Shaping a nanobody against RuvC

How does a binder grip a surface where greasy side chains lie among charges and exposed backbone? Burying nonpolar groups is generally favorable, but every polar group stripped of water needs a new partner. That is the problem posed by a patch of helices and loops on the bacterial crossover junction endodeoxyribonuclease RuvC. All structures and binding outcomes here are computed, and none comes from an assay.

Target sequence: MVILGIDPGTATTGYGVVETTPKLTWAAHGTIDTPKNKPAKDRLLLLEQGLRQLFKKYRPDLLCVERLYFFKNAKTALPVSEAKGVVLLVAAHTNVSLREFTPLQAKMAVTGYGKAQKIQVQRMVQQILGLTALPRPDDAADALALAIAGSVLTRSGK

Starting nanobody, numbered sequentially along the chain rather than by an antibody scheme: ELQLVESGGGLVQAGGSLTVSCAASGRTSSINYIGWSRQAPGKERELVAGIVLGRYILYADSVKGRFTISRDNAKNTLYLQMNSLKPEDTAMYYCAAAELRPLDDGDYEFVDYWGQGTQVTVSG

Backbone model:
Amino acid sequence: MVILGIDPGTATTGYGVVETTPKLTWAAHGTIDTPKNKPAKDRLLLLEQGLRQLFKKYRPDLLCVERLYFFKNAKTALPVSEAKGVVLLVAAHTNVSLREFTPLQAKMAVTGYGKAQKIQVQRMVQQILGLTALPRPDDAADALALAIAGSVLTRSGK
Amino acid sequence: ELQLVESGGGLVQAGGSLTVSCAASGRTSSINYIGWSRQAPGKERELVAGIVLGRYILYADSVKGRFTISRDNAKNTLYLQMNSLKPEDTAMYYCAAAELRPLDDGDYEFVDYWGQGTQVTVSG
Repeated sequence: MVILGIDPGTATTGYGVVETTPKLTWAAHGTIDTPKNKPAKDRLLLLEQGLRQLFKKYRPDLLCVERLYFFKNAKTALPVSEAKGVVLLVAAHTNVSLREFTPLQAKMAVTGYGKAQKIQVQRMVQQILGLTALPRPDDAADALALAIAGSVLTRSGK
Repeated sequence: ELQLVESGGGLVQAGGSLTVSCAASGRTSSINYIGWSRQAPGKERELVAGIVLGRYILYADSVKGRFTISRDNAKNTLYLQMNSLKPEDTAMYYCAAAELRPLDDGDYEFVDYWGQGTQVTVSG
């Protein structure tokens, strides 16, 4: 089973790809970046194109995306919602199963502790996936954490 | 449901060692995380050590190299061996577990379980 985690953002969208069988393993992580000097409509198109390339390359069985919540900075809330809308649309076109997790749920899945510090989450992502260094940038690490949270669903289904 | 009972806390001199235990009873087959957290007076509860997805071990930086988490699956018992104890390790030590439980409507809930805690006091 291939799981794609997405941490949406118009300027930078984090992604992480894991495989659950025979054991949970890393496949990829990184970001989709869009130029700051372009209008939002063009940046969202570039995001859509990057996401479609990821779906084509990895053919995920499950998409895990961050669930938005009210307390985000107002300046970033609308662009993040727009980016998430693109993610949802691409998921709909590809008919991939979707799960949403809050940051707390992702932390719980990775560390078992909802108040875990960012560095503790990143270290556990590194250990779980067998990475030689801490995953970077932070958006990609957050996306990997979402993918690991998704792997818990396949485990509980056994 | 799952129940967690800690034991083995007590008073120990700095530089000494202590093992705390957590007996798990009830449904354990769907647990995604089991581990130890601690809370010192006037401080937030913090992660100490854990076993994630039944195999990946996490340690807090403050205890790495001094503490060892282990599990006896036959007894459903989790252990925390604490060596080279410092006064800063004085805290209530809690056993904790977490699972992702499917709901009837196809959604999921994240459920955590906590023991009542066992006190560890390190005197200088």

Each round alters the incumbent, the best nanobody so far, whose binding loops are CDR1, CDR2 and CDR3.

Round 1. Binder Arg55, in CDR2, lies near the like charge of target Arg155. Should isoleucine in place of Arg55 be avoided?

Prediction: Not necessarily; the swap is about neutral, and the incumbent stays. Isoleucine makes no lasting target contact, and any repulsion it relieves seems unimportant.

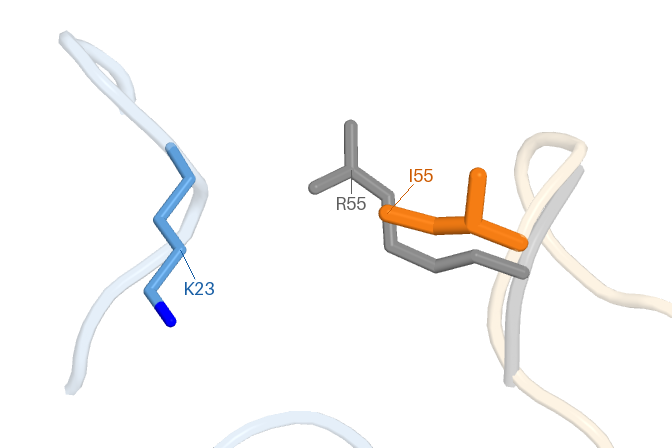
Isoleucine in place of Arg55 near target Lys23, with the old side chain gray, the new one orange and target residues blue. Throughout, dashed lines are the polar contacts of just the one model drawn; the text goes by what most predictions agree on, which may be fewer bonds.

Round 2. In CDR1, Asn32 rests against target Val152. Is binding diminished with phenylalanine in place of Asn32?

Prediction: No, it is enhanced, and this variant becomes the incumbent. The ring reaches target Met108 and Ala109 as well as Val152, probably covering more of this nonpolar patch. Binder Tyr108 also gains a hydrogen bond to the backbone of target Glu100.

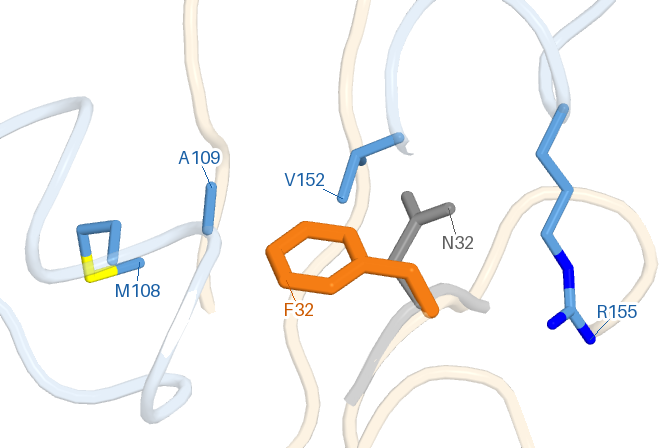
Phenylalanine in place of Asn32, with target Met108, Ala109, Val152 and Arg155.

Round 3. Gly54 in CDR2 only grazes target Arg155. What happens to binding with serine in place of Gly54?

Prediction: Binding stays put, so glycine remains. Serine hydrogen-bonds to target Arg155, perhaps merely replacing an equally good bond to water.

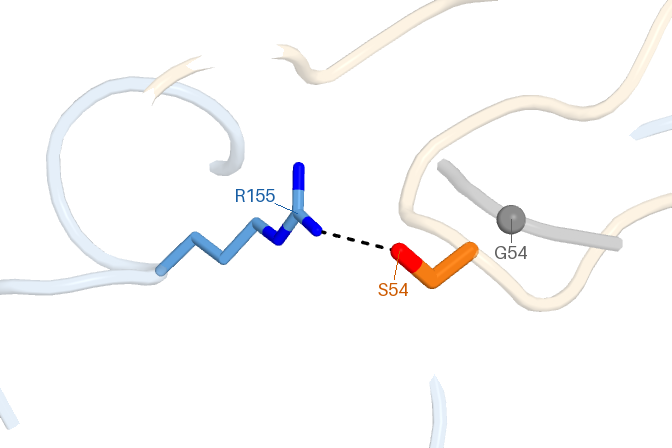
Serine in place of Gly54, with target Arg155.

Round 4. Binder Phe32 covers target Met108, Ala109 and Val152, while Asp112 in CDR3 brushes that methionine. Should tyrosine in place of Phe32, together with glutamine in place of Asp112, be avoided?

Prediction: No, the pair boosts binding, and both are kept. Tyr32 still meets target Ala109 and Val152 and hydrogen-bonds to the backbone of Met108. Gln112 lies against target Met108 and bonds to the backbone of Gly112. These bonds may outweigh the loss of two CDR3 contacts, with target Glu100 and Phe101, though neither swap can be credited alone.

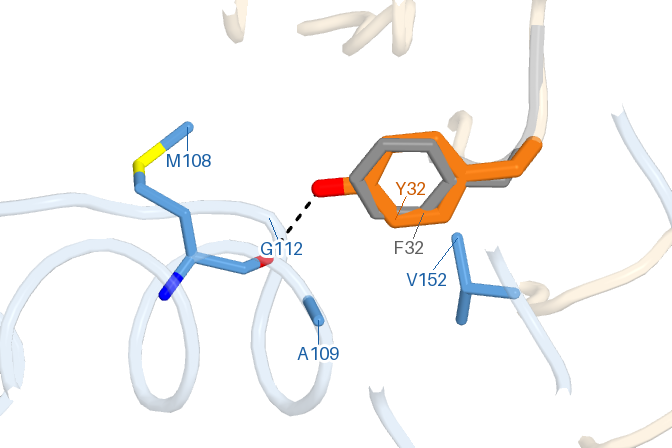
Tyrosine in place of Phe32, with target Met108, Ala109, Gly112 and Val152.

Round 5. Binder Tyr32 bonds to the backbone of target Met108. Tyr108, in CDR3, touches target Arg99, Phe101 and Leu153, with hydrogen bonds to Arg99 and, through its own backbone, Gln105. Is binding diminished with tryptophan in place of Tyr32 and leucine in place of Tyr108?

Prediction: Yes, it is diminished, and the incumbent stands. Tryptophan covers the nonpolar patch without the hydrogen bond, and leucine retains only target Leu153. Either loss could be responsible, despite some added packing elsewhere.

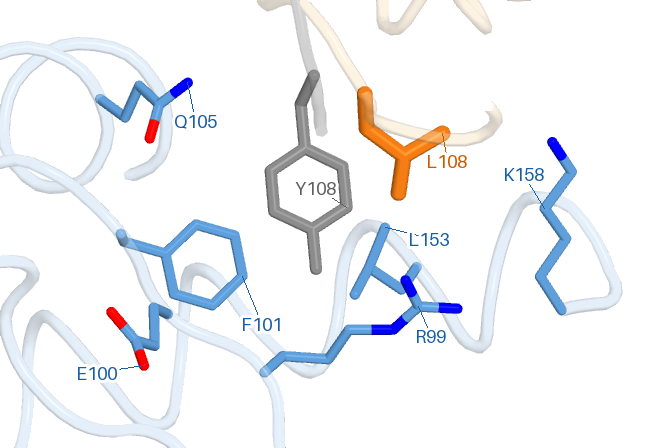
Leucine in place of Tyr108, with target Arg99, Phe101, Gln105 and Leu153.

Round 6. Binder Tyr108 has those same contacts, and nearby Phe110 sits on target Gln105, Met108 and Ala109. What happens with tryptophan in place of Tyr108 and serine in place of Phe110?

Prediction: Binding decreases, so neither is kept. Tryptophan meets target Phe101, Gln105 and Leu153 but misses Arg99, while serine scarcely reaches Met108. Binder Gln112 also loses its hydrogen bond. A new salt bridge from binder Glu44 to target Lys115 apparently cannot compensate.

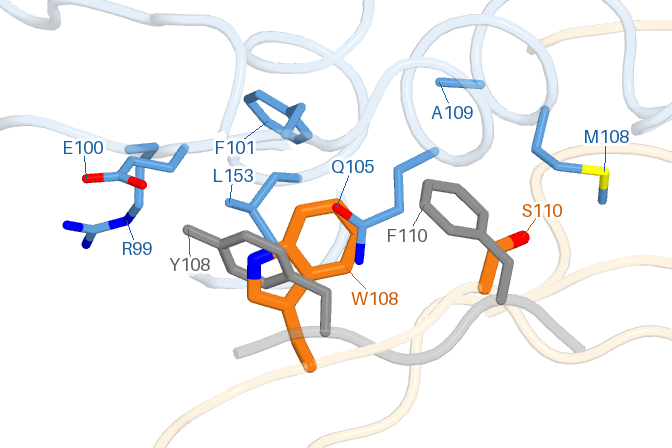
Tryptophan in place of Tyr108 and serine in place of Phe110, with target Arg99, Phe101, Gln105, Met108 and Leu153.

Round 7. Tyr56 in CDR2 leans on target Leu24 and hydrogen-bonds to its backbone. Should methionine in place of Tyr56 be avoided?

Prediction: Yes, binding drops, and tyrosine stays. Methionine touches target Ile128 instead, while binder Leu53 and Tyr108 each lose a contact. A flexible chain is probably a poor substitute for the ring and its hydroxyl.

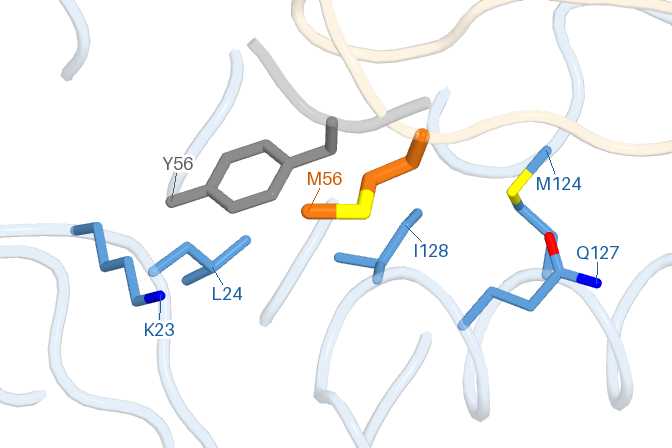
Methionine in place of Tyr56, with target Leu24, Met124, Gln127 and Ile128.

Round 8. Binder Tyr56 therefore still holds target Leu24. Is binding diminished with leucine in place of Tyr56?

Prediction: Yes, and the swap is discarded. Leucine hardly reaches target Ile128, although CDR3 regains contacts with target Glu100 and Phe101. Nonpolar character alone seems insufficient here.

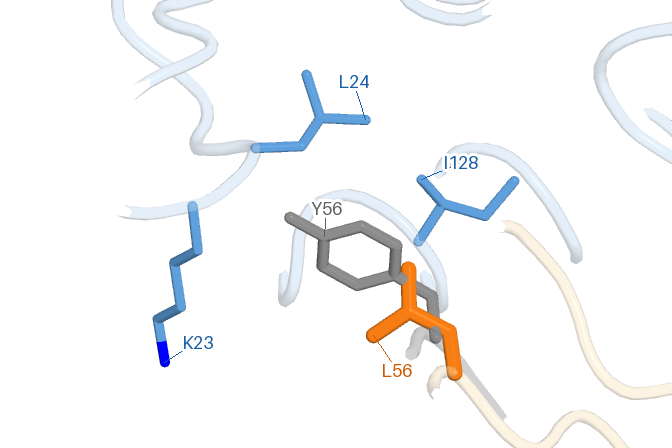
Leucine in place of Tyr56, with target Lys23, Leu24 and Ile128.

Round 9. Binder Arg55 now touches target Lys23, and binder Phe110 covers target Gln105, Met108 and Ala109. What happens with glutamate in place of Arg55 and tyrosine in place of Phe110?

Prediction: Binding decreases, leaving the incumbent unchanged. Glutamate forms a salt bridge with target Arg155 and tyrosine keeps the old ring's partners, so the contacts do not explain the decline. Burying the added hydroxyl is one possible cost.

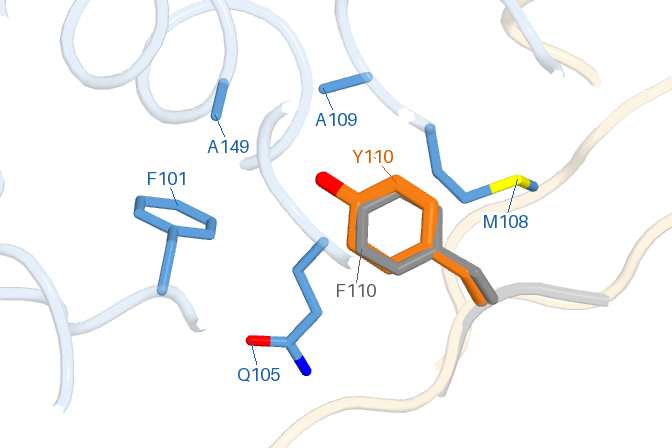
Tyrosine in place of Phe110, with target Phe101, Gln105, Met108, Ala109 and Ala149.

Round 10. Tyr33 in CDR1 presses against target Thr111 and Gly112. Should alanine in place of Tyr33 be avoided?

Prediction: No, it boosts binding and joins the incumbent. Alanine only skims target Gly112, but binder Val52, Leu58 and Ala98 gain contacts with target Val110, Gln120 and Gly112, respectively. Binder Leu53 and Tyr108 give up some of theirs. Removing the bulky ring may let the nanobody settle into a better fit.

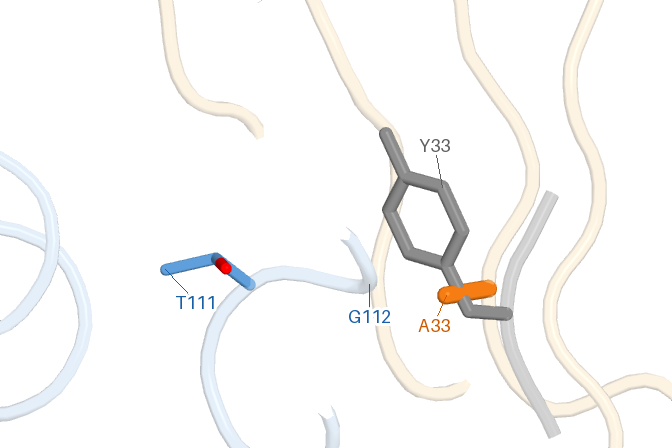
Alanine in place of Tyr33, with target Thr111 and Gly112.

Round 11. Leu53 in CDR2 lies against target Arg155. Is binding diminished with arginine in place of Leu53?

Prediction: No, it is enhanced, and arginine is carried forward. It rests on target Ile128, while binder Leu47 engages target Gln120 and binder Asp107 forms a salt bridge with target Arg99. Binder Tyr32 lets go of target Met108. Such scattered changes suggest a shift across the interface.

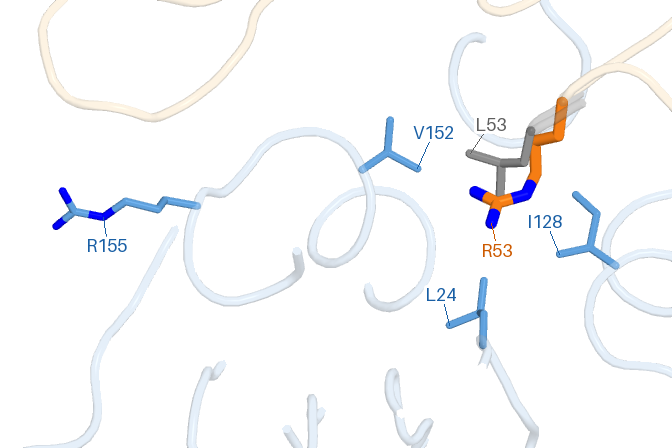
Arginine in place of Leu53, with target Leu24, Ile128, Val152 and Arg155.

Round 12. Binder Tyr56 now contacts target Gln127 and Ile128, and the backbone of its neighbor Ile57 bonds to that glutamine. What happens with asparagine in place of Tyr56 and threonine in place of Ile57?

Prediction: Binding decreases, and both are dropped. Threonine preserves the backbone bond, but asparagine touches only target Ile128. Losing the ring would fit the earlier results, though threonine may contribute.

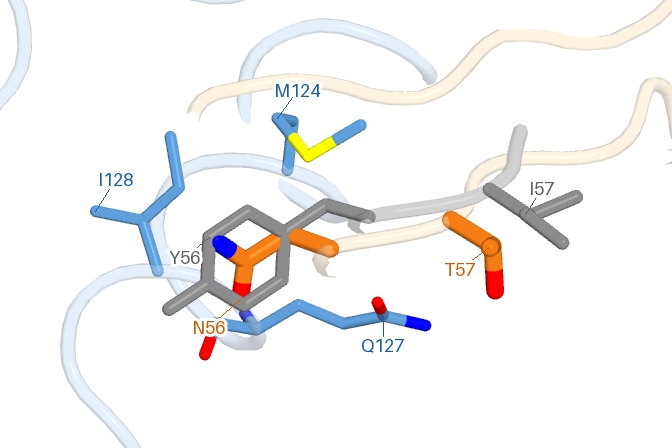
Asparagine in place of Tyr56 and threonine in place of Ile57, with target Met124, Gln127 and Ile128.

Round 13. Binder Arg53 rests on target Ile128. Should serine in place of Arg53 be avoided?

Prediction: Not necessarily; it is roughly neutral, and the incumbent stays. Serine finds no consistent partner, so the gain in round 11 may owe more to removing leucine than to adding arginine.

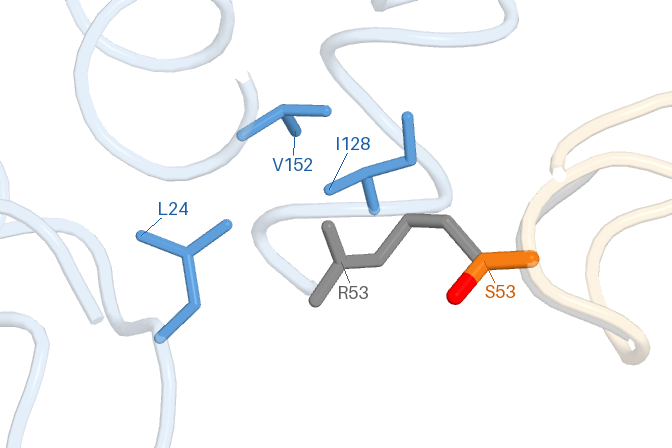
Serine in place of Arg53, with target Leu24, Ile128 and Val152.

Round 14. Binder Phe110 now sits among target Met108, Ala109, Val152 and Leu153. Is binding diminished with tyrosine in place of Phe110 as the only swap?

Prediction: Yes, greatly, so phenylalanine stays. Tyrosine loses target Val152, CDR3 loses hydrogen bonds to target Leu153 and Arg155, and binder Leu58 leaves target Thr111. The hydroxyl probably fits badly in these nonpolar surroundings and displaces the loop.

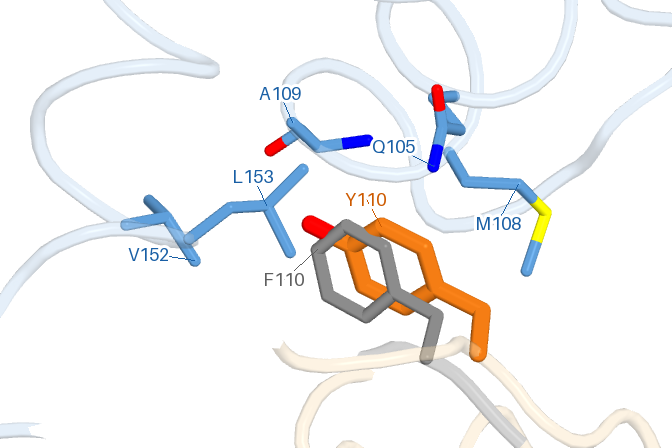
Tyrosine in place of Phe110, with target Gln105, Met108, Ala109, Val152 and Leu153.

Round 15. Gly106 in CDR3 makes glancing contact with target Arg155. What happens with alanine in place of Gly106?

Prediction: Binding holds about level, and glycine remains. The backbones of binder Ala106 and Asp105 bond to target Arg155 while binder Asp107 loses its bond there, apparently an even trade.

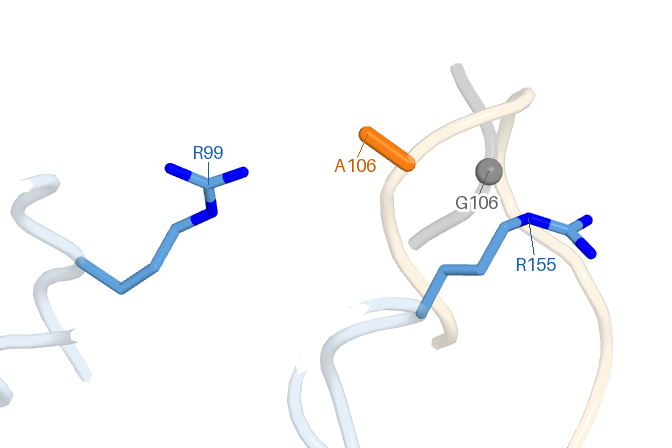
Alanine in place of Gly106, with target Arg99 and Arg155.

Round 16. Binder Tyr108 now lies along target Leu153, Thr154 and Lys158, bonding backbone to backbone with the leucine. Should asparagine in place of Tyr108 be avoided?

Prediction: Not necessarily; binding is much the same, and the incumbent stays. Asparagine keeps the packing and backbone bond with target Leu153 and adds a bond to the backbone of Val152. The ring seems dispensable in this arrangement.

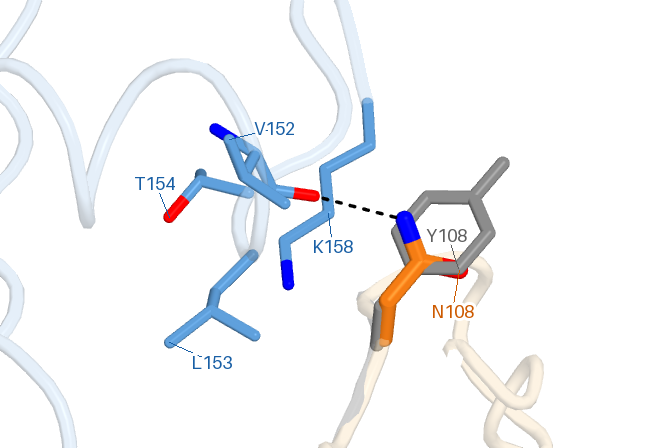
Asparagine in place of Tyr108, with target Val152, Leu153, Thr154 and Lys158.

The best design overall has tyrosine in place of Asn32, alanine in place of Tyr33, arginine in place of Leu53 and glutamine in place of Asp112. It is predicted to bind far better than the start, with a confidently modelled interface.

Final sequence: ELQLVESGGGLVQAGGSLTVSCAASGRTSSIYAIGWSRQAPGKERELVAGIVRGRYILYADSVKGRFTISRDNAKNTLYLQMNSLKPEDTAMYYCAAAELRPLDDGDYEFVQYWGQGTQVTVSG

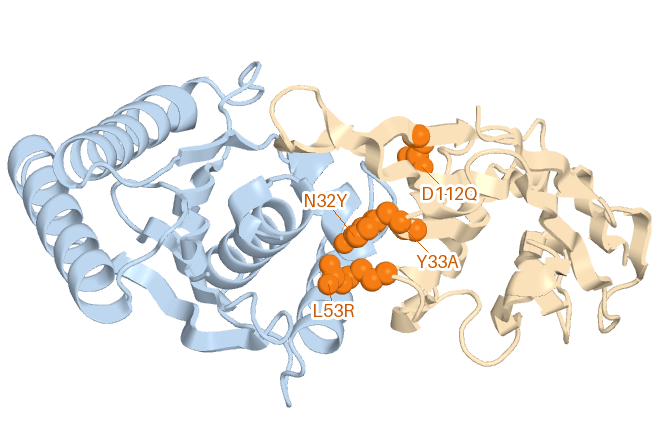
The final complex, with the target pale blue, the binder pale orange and side chains that differ from the start as orange spheres.

What, then, does this target want? The predictions favor aromatic rings on its nonpolar patch of Met108, Ala109, Val152 and Leu153: phenylalanine at binder position 110, and tyrosine at 32 accompanied by glutamine at 112. They also favor binder Tyr56 against target Gln127 and Ile128, a small residue at binder position 33, and arginine or serine over leucine at 53.

In the final model, nonpolar binder Val52 and Leu58 cover target Thr111 and Met124, framework Leu47 and Trp114 meet target Tyr113, and binder Asp61 and Asp107 pair with target Arg123 and Arg99, respectively. No swap tests these supporting positions.

The predictions argue most strongly against tyrosine at binder position 110, and also against trading the ring at 56 for methionine or leucine. Extra hydrogen bonds to target Arg155 bring no clear computed gain.